# Changes to a minibinder against CbiX

The target is CbiX, a cobalamin biosynthesis protein from Thermoanaerobacteraceae.

Target sequence, possibly a single domain: MGKGLLIIAHGSRVEETREAVYQVINKIKSFKIYKDVKAGFMEFNQPDISTSIREFVKEGIYDIIAVPMFLFEGNHVLHDIPEVFGKEKEKYPALKIKFAKSIGYDDRIVDIMLERAKEVE

The site comprises a helix, a neighbouring strand and adjoining loops. The binder has 66 residues, so all higher residue numbers below belong to the target.

Starting binder: GEDEENYTPEEQFYRTELIRFLLRRARRNGGSKALLAQAAAVKAGEFPPEFVKKMFLSMAAEARRQ

Predicted starting complex, target first:
């Protein structure tokens, strides 16, 4: 209950990408599961991952669940995320950041894809 | 740790190898606290096992290309 949720996204130069991430965040917030929910963008958009972690700390939130909002981990994800978490943990030793699996395969993705295909038939 | 009992032998291998790799890199970088924190996070089960495997393989491959 006193945990922060960090939604990690790649970011994009396309503004609609940022808006979609915040639609997800706002819906999650409406469920009142976490103390706070923030985005962390890897590039192109604000806030970045470090900024959002530091904002959690300013709010007194040191227990963070980080969930990647992307299907698969590329090389940058595999190196950049652990590095950023490590650097923030060096600055704030009380931080506990648990990183979840990417979306990958999920039956719900199949359903979404079929719905989107039907929309253009 | 507690998560060791739930890991497959392959998962335990990559977890051990990644921790060893991170600790060695930390020593080469003046005892980098950030790298030590990464090793501790892996040891504490803060990353999914498949991520740990991919992270190790990616880092090891980059090291060999130098």
């Amino acid at each position: 209950m006193g945990k922060g949720l960090l939604i990690i996204a790649h970011g994009s130069r396309v503004e609609e990408t940022r808006e979609a991430v915040y639609q997800v965040i706002n819906k999650i917030k409406s469920f009142k599961i976490y103390k706070d929910v923030k985005a962390g963008f890897m590039e192109f958009n604000q806030p970045d991952i470090s900024t959002s972690i530091r904002e959690f700390v300013k709010e007194g939130i040191y227990d963070i669940i980080a969930v990647p909002m992307f299907l698969f981990e590329g090389n940058h994800v595999l190196h950049d995320i652990p590095e950023v978490f490590g650097k923030e943990k060096e600055k704030y030793p009380a931080l506990k950041i648990k990183f979840a699996k990417s979306i990958g395969y999920d039956d719900r993705i199949v359903d979404i894809m079929l719905e989107r295909a039907k929309e253009v038939e | 740790g507690e998560d060791e009992e739930n890991y497959t032998p392959e998962e335990q291998f990559y977890r051990t190898e990644l921790i060893r790799f991170l600790l060695r890199r930390a020593r080469r970088n003046g005892g980098s606290k950030a790298l030590l924190a990464q090793a501790a996070a892996v040891k504490a089960g803060e990353f999914p096992p498949e991520f740990v495997k991919k992270m190790f393989l990616s880092m090891a491959a980059e090291a060999r290309r130098q």

All structures and effects here come from comparing predictions, not from measurement. Each candidate is made from and judged against the reference, the best design so far.

## Glutamate 46 to lysine, phenylalanine 47 to tyrosine, phenylalanine 51 to tryptophan

In the binder's loop, Glu46 forms a salt bridge with target Lys89, touches Ile97 and shares a backbone hydrogen bond with Phe99. Phe47 rests against Pro82, Phe85 and Phe99, while Phe51, in helix 4, meets Glu73, Val77, Leu78, Pro82 and Phe99.

Computed binding goes down sharply. The binder has no reliable placement, and no single change can be blamed, although Lys46 might repel Lys89.

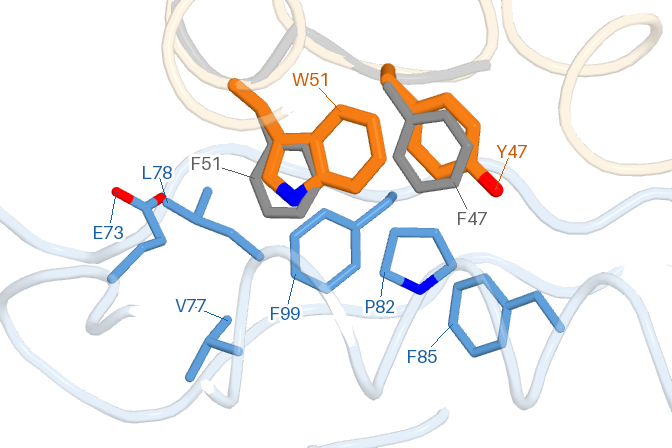
Phenylalanine 51 to tryptophan and phenylalanine 47 to tyrosine are overlaid on the reference pose, old side chains gray and new orange, with target Glu73, Val77, Leu78, Pro82, Phe85 and Phe99 blue. In every panel, a dashed line is a polar contact in that particular model; the text goes by what most predictions agree on, which may be fewer bonds.

## Glutamine 38 to phenylalanine, glutamate 46 to glutamine, proline 48 to leucine

Gln38, in helix 3, touches target Pro82. In the loop, Glu46 pairs with Lys89, and Pro48 lies along Phe99, Ala100 and Lys101.

The modelled interface deteriorates badly. With the pose uncertain, the three effects cannot be separated.

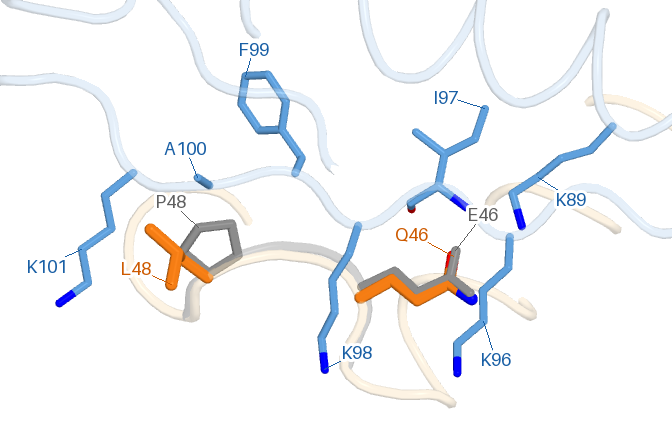
Glutamate 46 to glutamine and proline 48 to leucine are overlaid on the reference pose beside target Lys89 and Lys96 through Lys101.

## Proline 48 to isoleucine

This candidate replaces only the loop proline that contacts target Phe99, Ala100 and Lys101.

Predicted affinity decreases greatly, and no dependable pose emerges. Isoleucine is also hydrophobic, so proline's ring shape or backbone restraint probably matters.

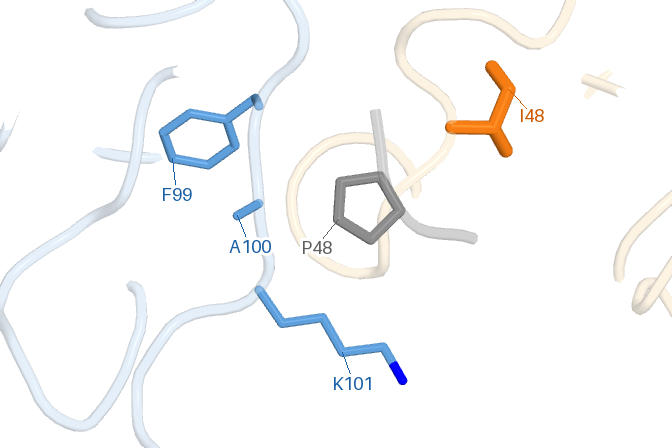
Proline 48 to isoleucine is superimposed on the reference pose near target Phe99, Ala100 and Lys101.

## Phenylalanine 47 to glutamine

A polar amide replaces the loop's aromatic ring, which sits against target Pro82, Phe85 and Phe99.

The change is predicted to weaken binding severely. The binder cannot be placed with confidence, plausibly because glutamine covers this nonpolar patch poorly.

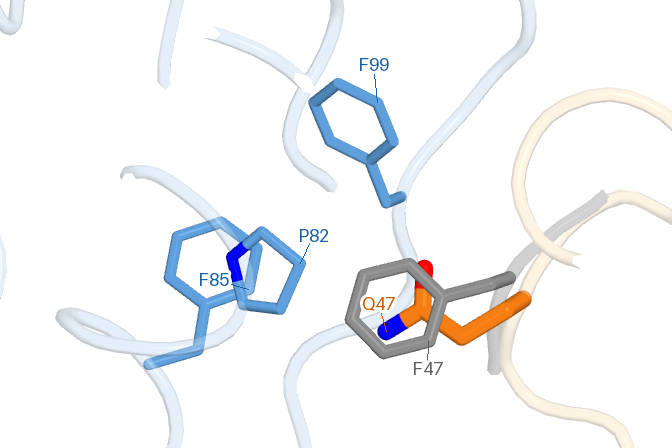
Phenylalanine 47 to glutamine appears on the reference pose with target Pro82, Phe85 and Phe99.

## Phenylalanine 47 to glutamate

The same ring, facing target Pro82, Phe85 and Phe99, now gives way to a carboxylate.

Computed binding goes down steeply, leaving no trustworthy pose. Burying a charge here probably adds to the cost of losing aromatic packing.

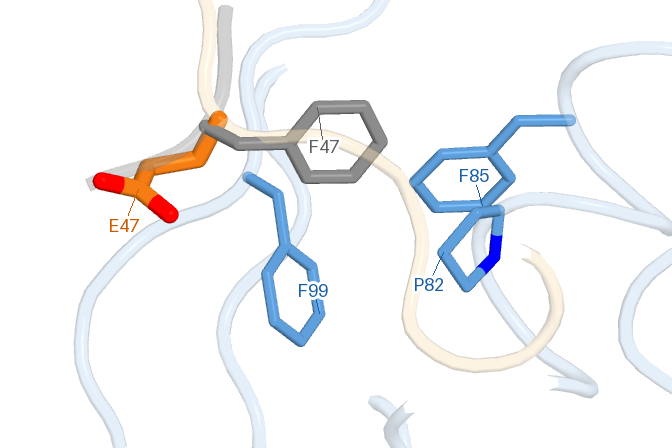
Phenylalanine 47 to glutamate is laid onto the reference pose by target Pro82, Phe85 and Phe99.

## Phenylalanine 47 to tyrosine

This change adds a hydroxyl to the ring contacting target Pro82, Phe85 and Phe99.

Predicted affinity increases, and the candidate becomes the reference. Tyr47 keeps the same partners, so the contacts do not explain the gain. The first candidate's loss now points to its other changes.

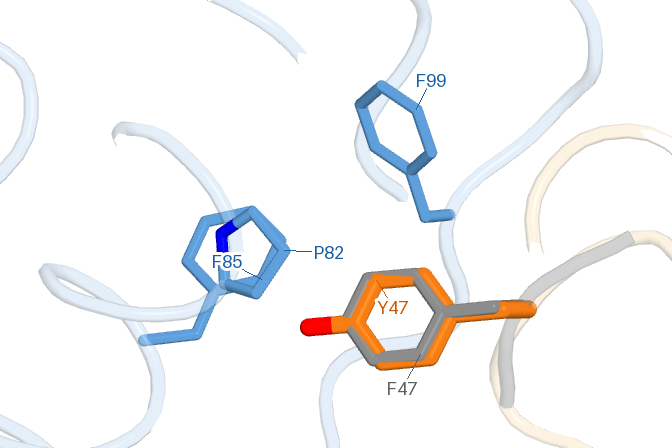
Phenylalanine 47 to tyrosine is shown with target Pro82, Phe85 and Phe99.

## Tyrosine 47 to phenylalanine, proline 48 to glycine, lysine 54 to methionine

Tyr47 and Pro48 both touch target Phe99. Lys54, in helix 4, forms a salt bridge with Glu73 and leans on Leu78.

Together, the changes are predicted to impair binding greatly, and the pose is unresolved. The starting design accommodates Phe47, so a looser loop or the missing salt bridge is the likelier cause.

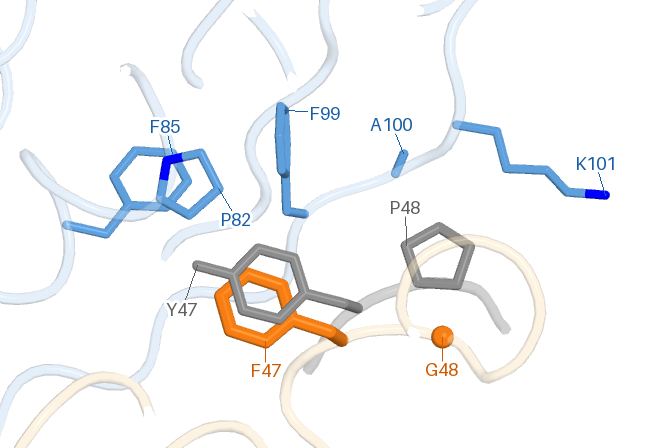
Tyrosine 47 to phenylalanine and proline 48 to glycine appear with target Pro82, Phe85 and Phe99 through Lys101.

## Methionine 59 to arginine

Met59, in helix 4, rests against target His79. Its replacement is longer and positively charged.

The modelled interface deteriorates. Arg59 keeps the His79 contact and hydrogen-bonds to the Leu78 backbone, but Tyr47 loses Phe85, and Phe51 trades Leu78 and Pro82 for Val77 and Ala100. Binder Glu50 also approaches the like-charged Glu73. These shifts may outweigh the new bond.

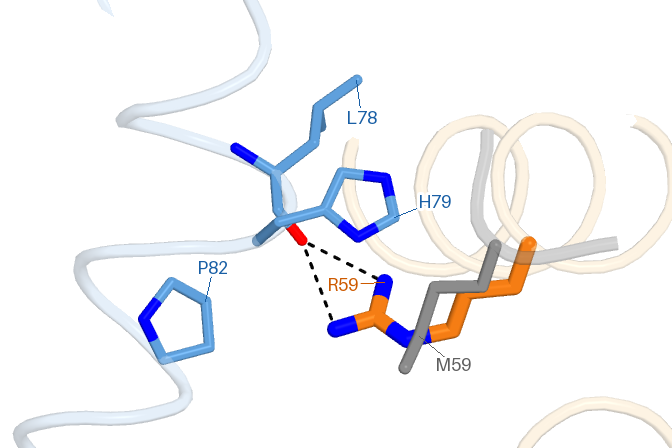
Methionine 59 to arginine is shown beside target Leu78, His79 and Pro82.

## Proline 48 to serine

A small polar residue replaces the proline lying along target Phe99 through Lys101.

Predicted affinity decreases sharply, with no credible placement. As with isoleucine, the loop may lose a shape that proline holds.

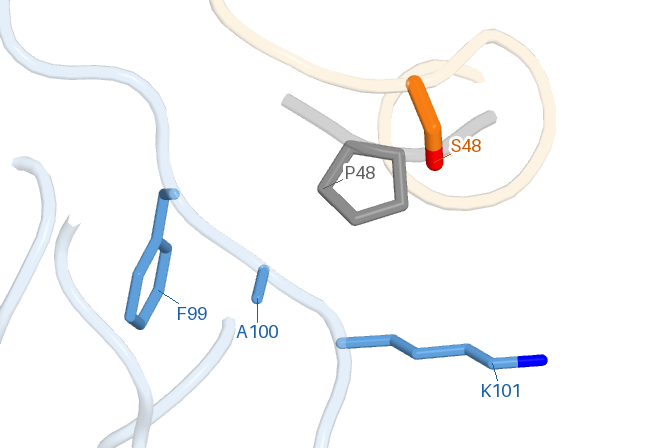
Proline 48 to serine is drawn with target Phe99, Ala100 and Lys101.

## Alanine 37 to arginine, tyrosine 47 to arginine, serine 58 to threonine

Ala37, in helix 3, touches target Gly86 and Lys89. Tyr47 covers the nonpolar patch, and Ser58, in helix 4, hydrogen-bonds to His79.

Computed binding goes down heavily, and the new contacts cannot be assigned. Losing the ring at 47 is a plausible cause, though the other changes may contribute.

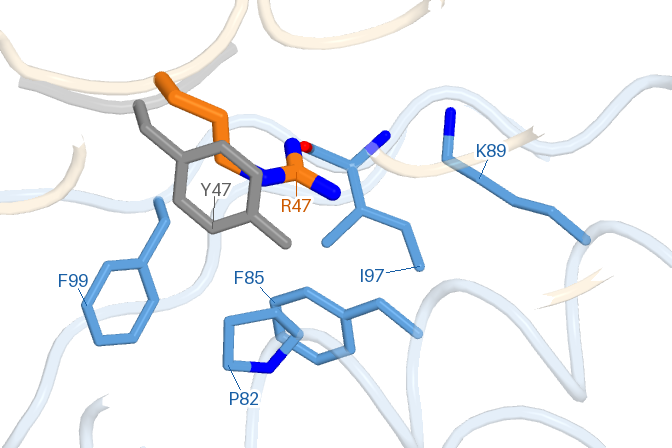
Tyrosine 47 to arginine is overlaid on the reference pose among target Pro82, Phe85, Lys89, Ile97 and Phe99.

## Glutamate 46 to leucine, tyrosine 47 to asparagine, methionine 55 to phenylalanine

Glu46 pairs with target Lys89 and lies against Ile97 and Lys98. Tyr47 and Met55, the latter in helix 4, both contact Pro82.

The modelled interface deteriorates greatly and has no settled pose. Asn47 resembles the earlier nonaromatic replacements, but its effect is not isolated.

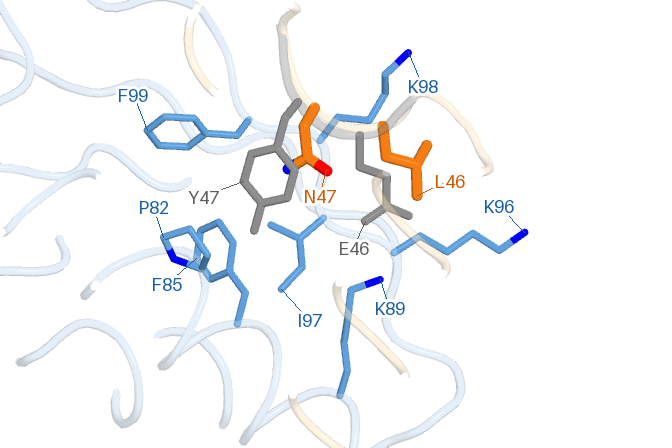
Glutamate 46 to leucine and tyrosine 47 to asparagine appear on the reference pose with target Pro82, Phe85, Lys89 and Lys96 through Phe99.

## Glutamate 46 to glutamine

This change keeps the side chain's size while removing the charge that pairs with target Lys89.

It is predicted to weaken binding substantially, and the placement becomes uncertain. Glutamine presumably gives up the salt bridge without supplying anything in return.

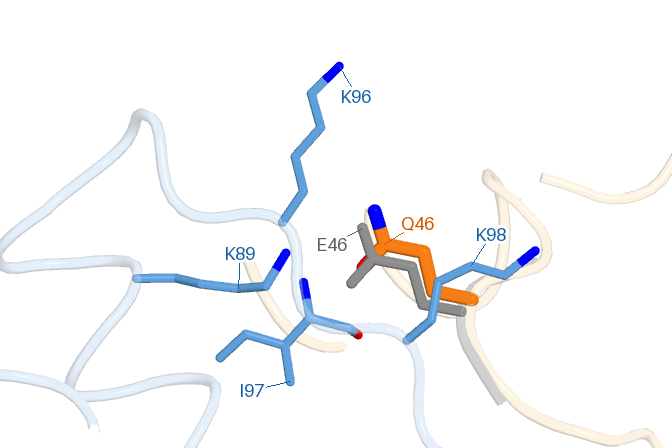
Glutamate 46 to glutamine is superimposed on the reference pose near target Lys89, Lys96, Ile97 and Lys98.

## Glutamate 46 to tryptophan

A large aromatic group replaces the glutamate that meets target Lys89, Ile97 and Lys98.

Predicted affinity is about the same, so the reference stays. Trp46 retains the backbone bond to Phe99 and spreads across Phe85, Lys89, Leu95, Lys96 and Ile97. Helix 3 gains contacts with Glu83, Lys89 and Glu90, while Ala34 loses Lys87 and Pro48 loses Ala100. Broader packing seems to offset the lost salt bridge.

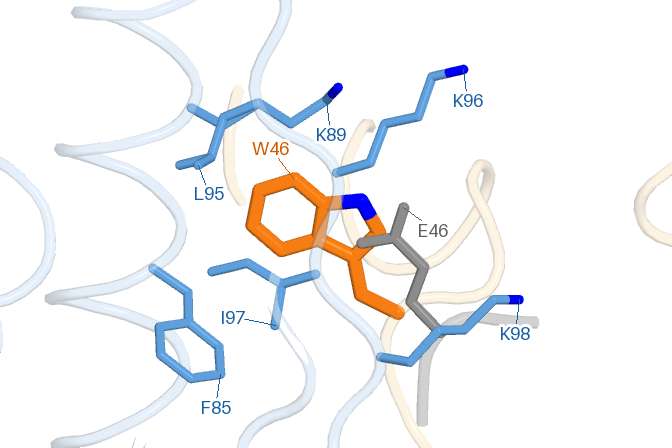
Glutamate 46 to tryptophan is shown with target Phe85, Lys89 and Leu95 through Lys98.

## Alanine 44 to glutamate

This candidate adds a negative charge in helix 3, where Ala44 has no consistent target contact.

Computed binding is essentially unchanged, and the change is not kept. Binder Phe51 picks up Val77, but Glu44 finds no lasting partner, which likely explains the neutral result.

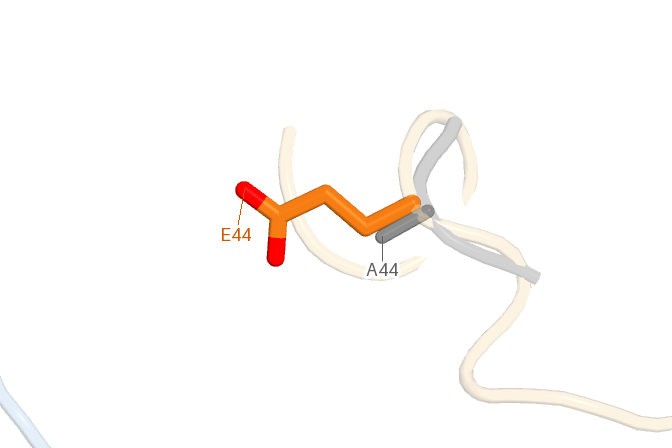
Alanine 44 to glutamate is shown with no target residue near enough to draw.

## Alanine 34 to serine, alanine 44 to glutamate, glutamate 46 to tryptophan

Ala34, in helix 3, touches target Lys87. Ala44 has no regular partner, and Glu46 holds the salt bridge to Lys89.

The modelled interface improves greatly, and all three changes enter the reference. Glu44 now pairs with Lys89, while Trp46 again covers Phe85, Lys89 and Leu95 through Ile97. Ser34 only grazes the target helix. Binder Gly45 gains a backbone hydrogen bond to Lys98, Ala37 reaches Glu90, and Ala40 meets Lys89.

Glu44 and Trp46 are each neutral alone, which suggests cooperation: tryptophan adds packing and frees Lys89 for the new glutamate. Ser34 is not tested alone, so its share is unknown.

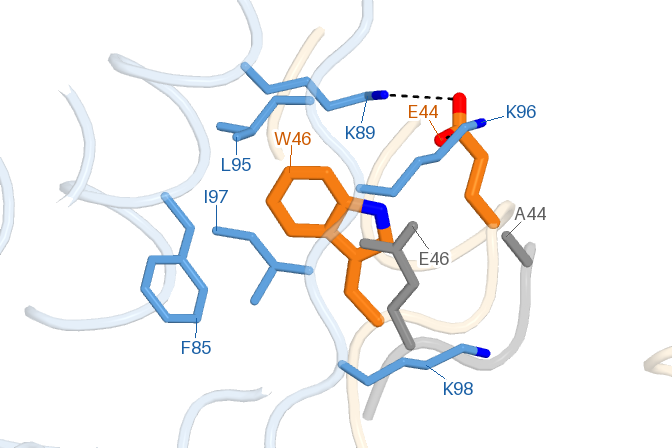
Glutamate 46 to tryptophan and alanine 44 to glutamate appear with target Phe85, Lys89 and Leu95 through Lys98.

## Glutamate 44 to glutamine, phenylalanine 51 to tyrosine, glutamate 62 to aspartate

Glu44 pairs with target Lys89, and Phe51 sits among Glu73, Val77, Leu78, Pro82 and Phe99. Glu62, in helix 4, hydrogen-bonds to His79.

This candidate is predicted to impair binding severely and is dropped. Gln44 offers Lys89 only a hydrogen bond. Tyr51 hydrogen-bonds to Glu73 and Ser102 and touches Lys101, but leaves Leu78 and Pro82. The shorter Asp62 loses His79, and binder Gln38 and Ser58 lose Pro82 and Asn75, respectively. Any of these losses could contribute.

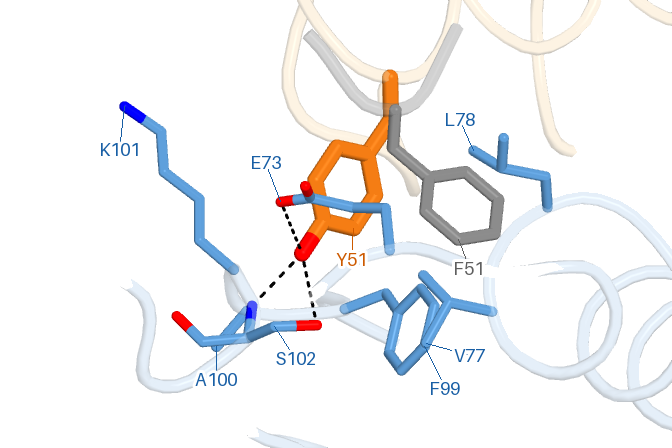
Phenylalanine 51 to tyrosine is drawn with target Glu73, Val77, Leu78 and Phe99 through Ser102.

## The resulting design and the target's preferences

The best design carries alanine 34 to serine, alanine 44 to glutamate, glutamate 46 to tryptophan and phenylalanine 47 to tyrosine. Its interface is confidently modelled, and its predicted binding is far stronger than at the start.

Final binder: GEDEENYTPEEQFYRTELIRFLLRRARRNGGSKSLLAQAAAVKEGWYPPEFVKKMFLSMAAEARRQ

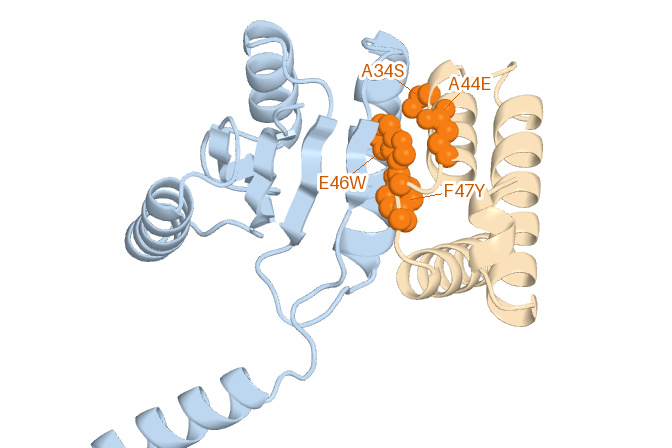
The whole final complex shows the target in pale blue, the binder in pale orange and side chains that differ from the start as orange spheres.

The predictions favor a binder loop fitted closely to the target's helix and strand. That means proline at 48 and an aromatic ring at 47, preferably tyrosine, over target Pro82, Phe85 and Phe99. Position 46 bonds to the Phe99 backbone and accepts either glutamate for charge pairing or tryptophan for packing. The best combination joins Trp46 with Glu44, which pairs with target Lys89, alongside Ser34.

In helix 4, the favored design keeps Phe51 against target Leu78 and Pro82, Lys54 paired with Glu73, Met55 on Pro82, and Ser58, Met59 and Glu62 around His79. Of these, only Met59 is changed alone, so the other preferences are tentative.

The predictions argue against replacing Pro48, putting a nonaromatic polar or charged residue at 47, removing the charge at 46 without adding packing, and placing arginine at 59.